# Design review: a minibinder for a VbhA domain protein

The target was the antitoxin VbhA domain-containing protein from Hyphomicrobiales.

Target sequence: MSATSRNTFTPAETAMFGRVFESGRVAGETEEQKEARASRIIANYMAGITDEVELVELSRRPLGR

Starting binder sequence: MKKLSKKERVKEQAEQAIRESKDDDIKYIAYWIIKNYFGNDPKEKEKIKLLRQILKKIKKSKNLSSEEKKELFIKAIDEILSQ

Predicted starting complex, target first:
């Protein structure tokens, strides 16, 4: 068993992820690109980016590591 | 007492994301919420792979409405993560 304390999001956070995902849609995305964008939203949020507008903008780019 | 396990909380969060969005592709957010929590757990890894396969099949379906697709994926999350 992993001892990791993984995030549990609040209802407000999951609603925000949905809005960010919907707002960040780009015409012509493949299914793979859509999946990757969803992963970027979650990863950027976990990295400390909580601003909804910034999350939308960053979701359209590869992770800014 | 309203104490849900971490697994149940993650499950509910993923399902809430699906229910609150009109976007058929929101299922990718739900999948990644689950994967973020369970993706590196050897006991859950095969379940996460199965969920991804089910998601892909549901998205390719031509005979289901967006709402039917959402409910099917929610059911899959419930069944797979309840084990």
């Amino acid at each position: 068993m992993s001892a990791t304390s993984r995030n549990t999001f609040t209802p407000a956070e999951t609603a925000m992820f949905g809005r960010v995902f919907e707002s960040g849609r780009v015409a012509g995305e493949t299914e793979e690109q859509k999946e990757a964008r969803a992963s970027r939203i979650i990863a950027n949020y976990m990295a400390g980016i909580t601003d909804e507008v910034e999350l939308v903008e960053l979701s359209r780019r590869p992770l800014g590591r | 007492m309203k104490k849900l396990s971490k697994k149940e909380r993650v499950k509910e969060q993923a399902e809430q994301a699906i229910r609150e969005s009109k976007d058929d592709d929101i299922k990718y957010i739900a999948y990644w919420i689950i994967k973020n929590y369970f993706g590196n757990d050897p006991k859950e890894k095969e379940k996460i792979k199965l969920l991804r396969q089910i998601l892909k099949k549901i998205k390719k379906s031509k005979n289901l409405s967006s709402e039917e697709k959402k409910e099917l994926f929610i059911k899959a999350i419930d069944e797979i993560l309840s084990q």

All structures and mutation effects described here were predicted by computation, and none was measured in an experiment.

## Tyr28→Phe + Arg52→Lys

Introducing Tyr28→Phe + Arg52→Lys into the starting binder made the modelled interaction much weaker. Tyr28, in the binder's second helix, had hydrogen-bonded to target Glu31 and lain against target Lys34 and Glu35. Arg52, in its third helix, had formed a salt bridge with that same Glu35. The mutant could not be placed reliably, and either the missing hydroxyl or the missing guanidinium group may have mattered.

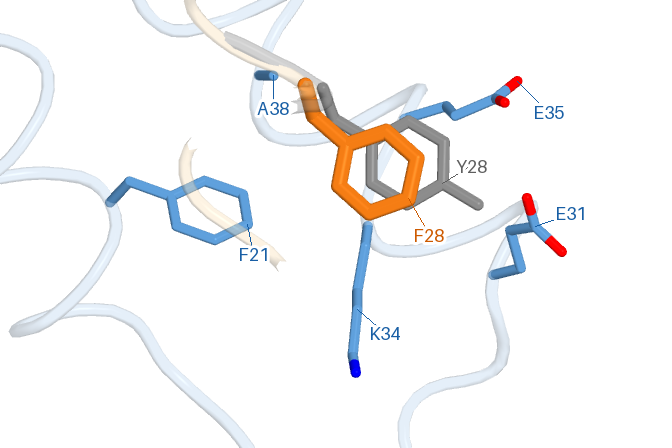
Binder Tyr28→Phe near target Glu31, Lys34 and Glu35, with the old side chain in gray, the new one in orange and target residues in blue. These views use one predicted model apiece and draw its polar contacts as dashes; only those that persist from model to model count as bonds in the text.

## Ile26→Tyr + Asn36→Trp

With Ile26→Tyr + Asn36→Trp, the predicted interaction weakened sharply. On the second helix, binder Ile26 had rested against target Gly18, and binder Asn36 against target Ile42. Large rings may have crowded these sites, but there was no dependable structure to show whether either did.

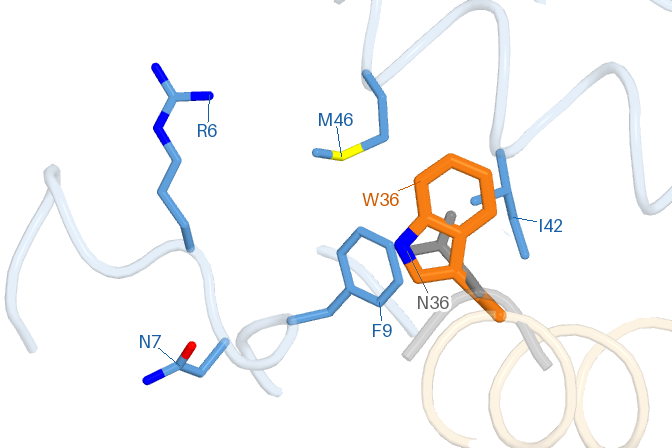
Binder Asn36→Trp with target Phe9, Ile42 and Met46.

## Asp25→Tyr + Phe38→Tyr

The mutant Asp25→Tyr + Phe38→Tyr had a far weaker modelled interaction. Both positions lay in the binder's second helix, where Phe38 had no consistent target contact and Asp25 formed salt bridges with target Arg25 and Lys34. Losing that negative charge was the likelier cause, although the mutations were not separated and the mutant's placement was uncertain.

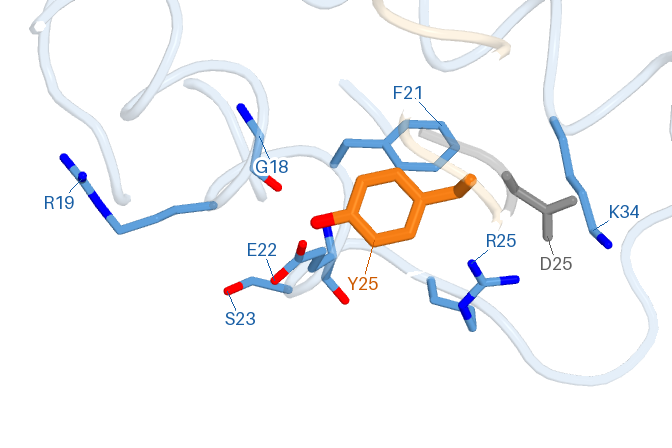
Binder Asp25→Tyr, overlaid on the earlier design's pose, with target Phe21, Arg25 and Lys34.

## Tyr37→Asp

Tyr37→Asp weakened the modelled interaction, so the starting sequence remained the working design. The tyrosine, late in the binder's second helix, had leaned against target Arg6. Aspartate could in principle pair with arginine, but no reliable complex emerged, suggesting that the ring's broad surface was more useful than a negative charge.

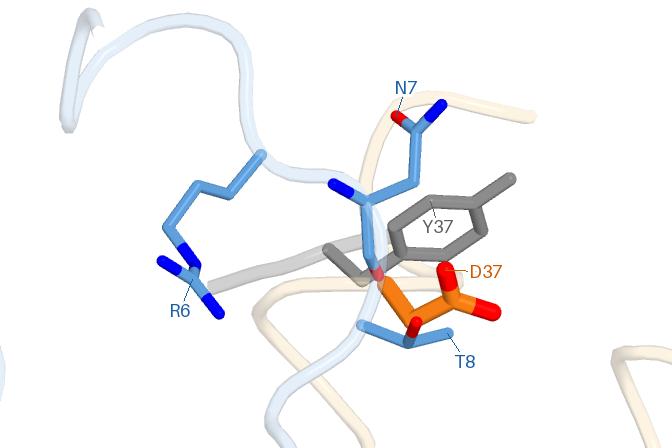
Binder Tyr37→Asp beside target Arg6, Asn7 and Thr8.

## Trp32→Ala + Asn40→Arg

Trp32→Ala + Asn40→Arg strengthened the modelled interaction, and both mutations entered the working design. In the binder's second helix, Trp32 had contacted target Glu35 and Ser39, whereas alanine met target Ala38 and Ile42. Binder Arg40, at a loop position previously without a steady contact, only grazed target Asn7. Elsewhere, binder Arg52 gained packing against target Glu35, and binder Ile26 lost its contact with target Gly18.

A small side chain at position 32 may have let the helix settle against a nonpolar patch, but neither mutation was tested alone.

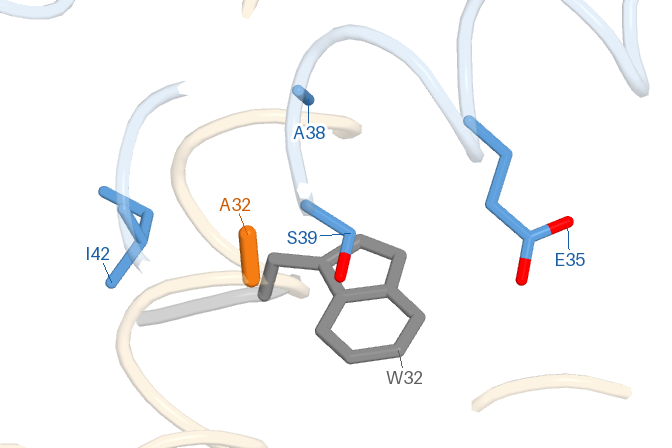
Binder Trp32→Ala with target Glu35, Ala38, Ser39 and Ile42.

## Lys6→Tyr + Gln13→Trp

Adding Lys6→Tyr + Gln13→Trp to the new working design left the computed interaction much weaker. In the binder's first helix, Lys6 had brushed target Thr4 and Thr8, while tyrosine lay against target Asn7. Binder Trp13 kept the glutamine's hydrogen bond to the backbone of target Phe9 and added contact with target Thr8. These contacts did not explain the decline.

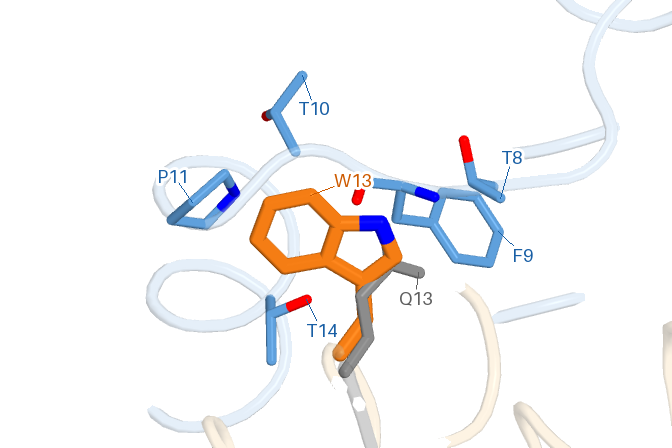
Binder Gln13→Trp with target Thr8, Phe9 and Thr14.

## Tyr28→Leu + Asn36→Arg

After Tyr28→Leu + Asn36→Arg, the modelled interaction was far weaker. Binder Leu28 still touched target Phe21, Lys34 and Glu35, but lost the tyrosine's packing and hydrogen bond with target Glu31. Binder Arg36 retained the contact with target Ile42 and extended to Met46, while binder Ile33 lost touch with target Phe17. Losing the Glu31 interaction was a plausible cause, though the arginine could have contributed.

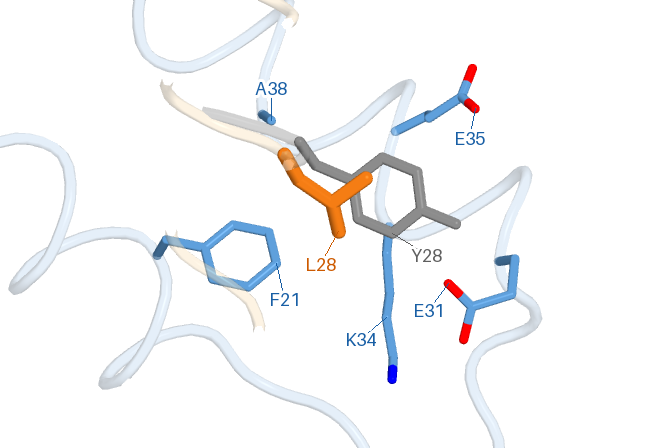
Binder Tyr28→Leu among target Phe21, Glu31, Lys34 and Glu35.

## Gln13→Asn + Ile29→Leu

Gln13→Asn + Ile29→Leu gave a stronger predicted interaction and became the working design. The binder's shorter Asn13 preserved the hydrogen bond to the backbone of target Phe9. In its second helix, Leu29 kept the contact with target Phe17 but exchanged target Phe21 and Ala38 for Ile42.

The first helix also engaged further: binder Arg9 met target Thr8, and binder Gln16 touched target Thr14 and hydrogen-bonded to the backbone of target Pro11. The gain may have come from a small adjustment of both helices, though this mutant could not separate the two mutations.

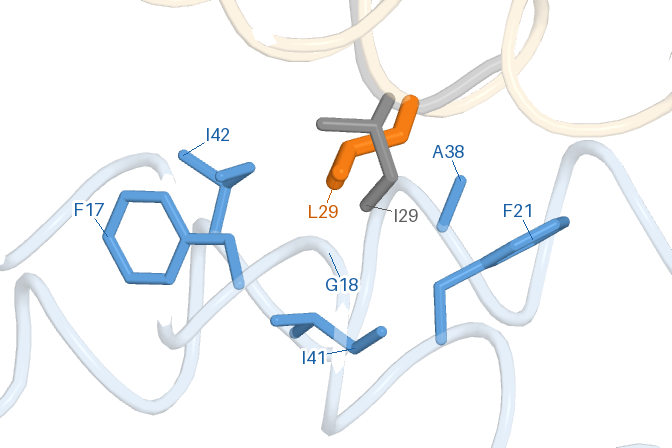
Binder Ile29→Leu with target Phe17, Phe21, Ala38 and Ile42.

## Leu29→Ile

The reversal Leu29→Ile made the modelled interaction weaker, and leucine was retained. Isoleucine touched target Phe17, Phe21, Ala38 and Ile41 but gave up Ile42, which binder Ala32 now contacted. With Asn13 held constant, the comparison isolated a preference for leucine. Its shape, branched farther from the backbone, apparently suited this hydrophobic patch better despite isoleucine's wider spread of contacts.

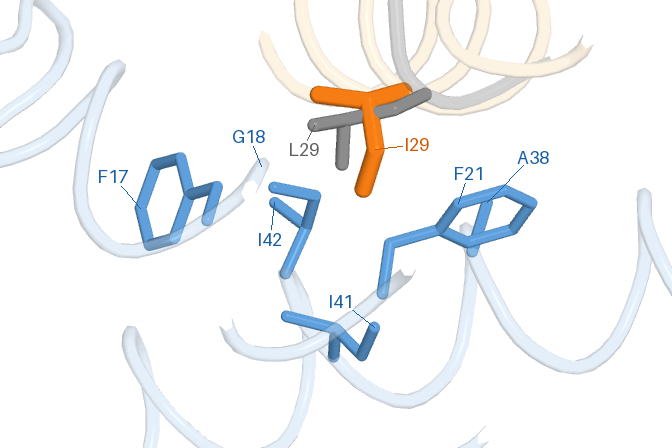
Binder Leu29→Ile with target Phe17, Phe21, Ala38, Ile41 and Ile42.

## Ser21→Thr

Ser21→Thr greatly weakened the computed interaction. Serine, in the loop between the binder's first two helices, had hydrogen-bonded to target Glu22, whereas threonine only skimmed target Gly18 and Glu22. Binder Lys6 and Val10 also lost their contacts with target Thr8. The added methyl group may have turned the hydroxyl away or disturbed the loop.

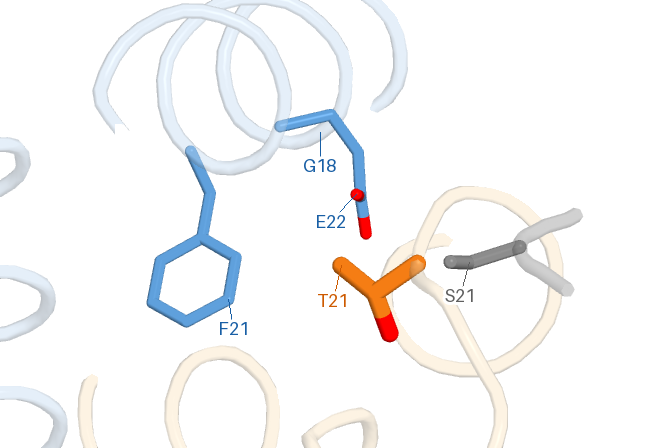
Binder Ser21→Thr near target Gly18, Phe21 and Glu22.

## Tyr28→Glu

Tyr28→Glu produced a much weaker modelled interaction. The ring that had lain along target Glu31, Lys34 and Glu35 was gone, and no trustworthy arrangement of the complex was found. A carboxylate so near those glutamates would probably have been repelled.

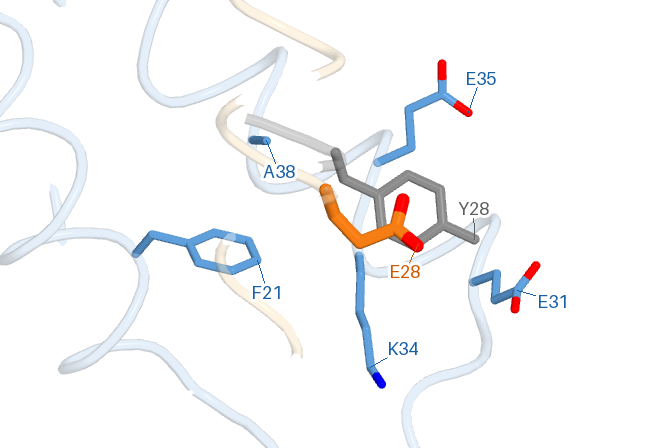
Binder Tyr28→Glu with target Glu31, Lys34 and Glu35.

## Tyr28→Ile

For Tyr28→Ile, the predicted interaction was also far weaker. Isoleucine contacted target Phe21, Lys34 and Glu35 but not Glu31, and binder Leu29 lost its contact with target Ile42. Together with the phenylalanine, leucine and glutamate mutants, this suggested that the site favored a ring carrying a hydrogen-bond donor out to Glu31.

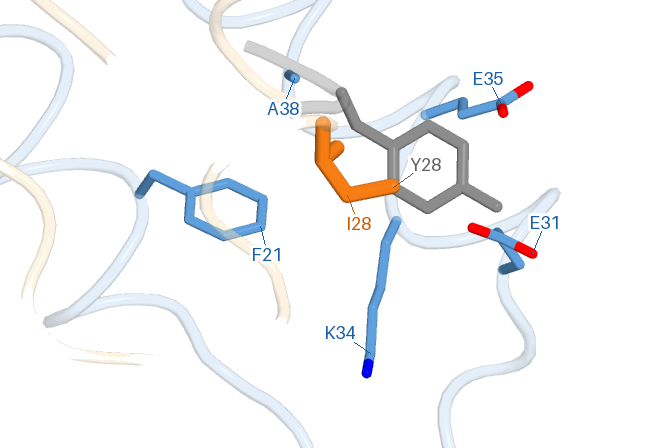
Binder Tyr28→Ile with target Phe21, Glu31, Lys34 and Glu35.

## Ala17→Trp + Asp25→Glu

Combining Ala17→Trp + Asp25→Glu caused a large drop in modelled interaction strength. Ala17, in the binder's first helix, had lightly touched target Thr14, perhaps leaving too little room for tryptophan. Glutamate kept the charge of binder Asp25, but its length may have upset the salt bridges with target Arg25 and Lys34. The mutant's placement was too uncertain to distinguish these explanations.

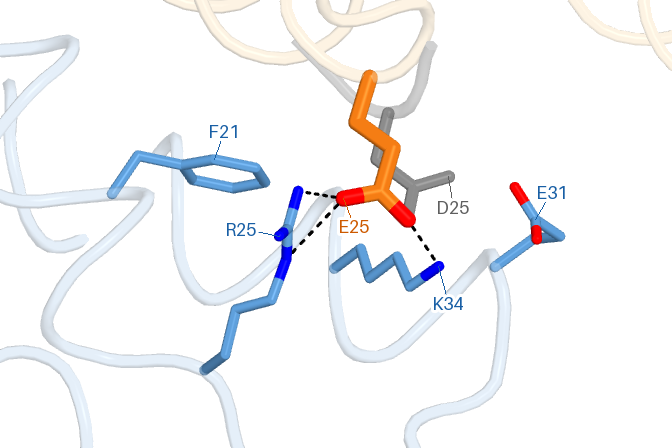
Binder Asp25→Glu with target Phe21, Arg25, Glu31 and Lys34.

## Ile26→His + Tyr31→Asn

Ile26→His + Tyr31→Asn made the computed interaction much weaker. In the binder's second helix, Ile26 had rested on target Phe21 and Tyr31 had just reached target Glu35, but neither replacement held a contact. Binder Lys6 and Val10 also parted from target Thr8, and binder Gln16 lost its hydrogen bond to target Pro11, suggesting a disturbance that spread to the first helix.

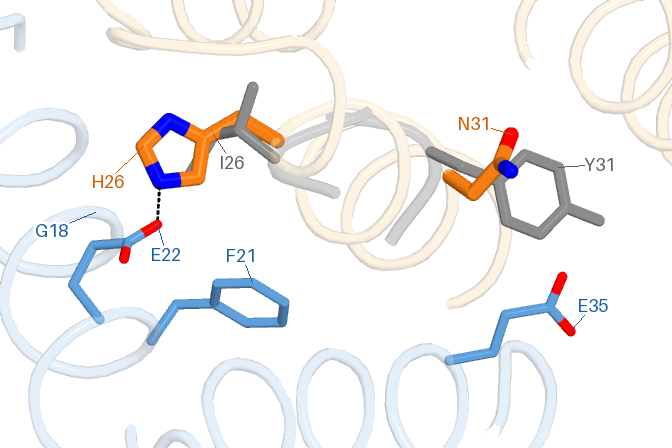
Binder Ile26→His + Tyr31→Asn with target Gly18, Phe21, Glu22 and Glu35.

## Tyr31→Asn

On its own, Tyr31→Asn was enough to weaken the modelled interaction greatly. The marginal contact with target Glu35 disappeared, and binder Gln16 lost its contacts with target Pro11 and Thr14. So small a direct contact hardly explained the result, and the ring may instead have supported the binder's own fold. The separate effect of Ile26→His remained unknown.

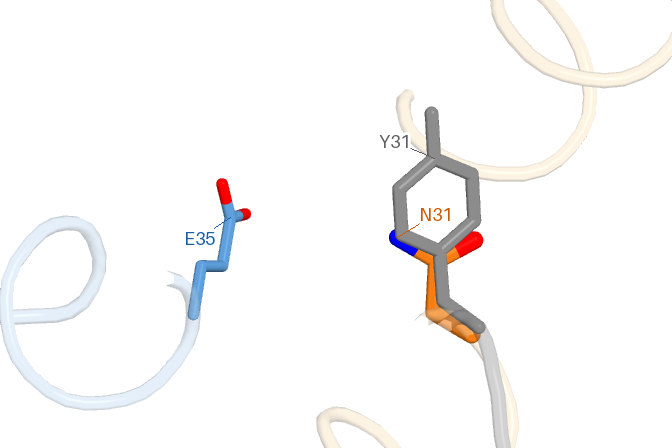
Binder Tyr31→Asn beside target Glu35.

## Arg9→Gln

With Arg9→Gln, the modelled interaction grew stronger, and the mutation was kept. In the binder's first helix, glutamine maintained the arginine's contact with target Thr8 and added a hydrogen bond to the backbone of target Phe9. Binder Tyr28 also gained contact with target Phe21, as did binder Asn36 with target Met46. The shorter, neutral amide probably matched the backbone of the target's loop better.

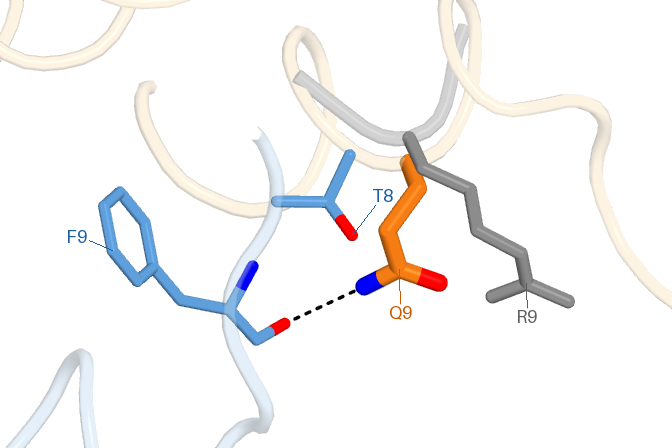
Binder Arg9→Gln with target Thr8 and Phe9.

## The resulting design and what the target favored

The best design carried Arg9→Gln + Gln13→Asn + Ile29→Leu + Trp32→Ala + Asn40→Arg. Its interface was confidently predicted, and its modelled interaction was far stronger than that of the starting binder.

Final binder sequence: MKKLSKKEQVKENAEQAIRESKDDDIKYLAYAIIKNYFGRDPKEKEKIKLLRQILKKIKKSKNLSSEEKKELFIKAIDEILSQ

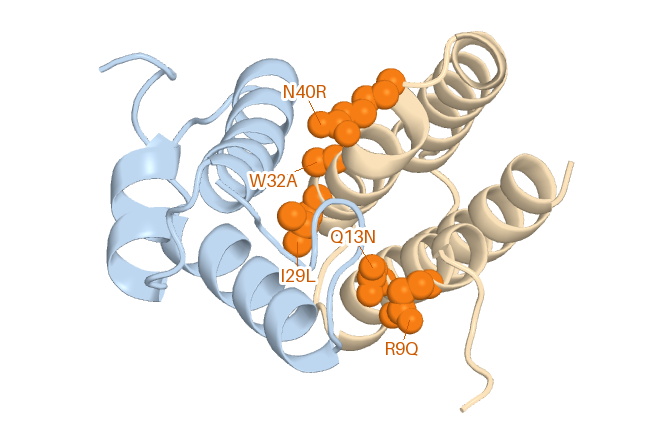
The whole final complex, with the target in pale blue, the binder in pale orange and side chains that differ from the start as orange spheres.

Along the target's stretch from Thr8 to Thr14, the predictions favored neutral amides. Binder Gln9 and Asn13 hydrogen-bonded to the backbone of target Phe9, and binder Gln16 to that of target Pro11. Against the hydrophobic patch of target Phe17, Phe21, Ala38 and Ile42, they favored leucine over isoleucine at binder position 29. Binder Ala32 sat alongside it, though alanine there, like Asn13, was only introduced as part of a pair.

The target's charged residues were best matched by binder Asp25 against target Arg25 and Lys34, and by the ring and hydroxyl of binder Tyr28 against target Glu31. Binder Asp23, Arg52 and Lys59 added salt bridges to target Arg25, Glu35 and Glu31, respectively. The predictions also favored keeping the binder's small, polar Ser21 and its aromatic Tyr31 and Tyr37.

They argued against replacing binder Tyr28 and against adding bulky aromatics, since every mutant with a new tryptophan or tyrosine had a much weaker modelled interaction, although each carried two mutations. Even conservative swaps and changes at lightly contacting positions could be costly, so the predictions favored a precise side-chain fit over simply touching more of the target.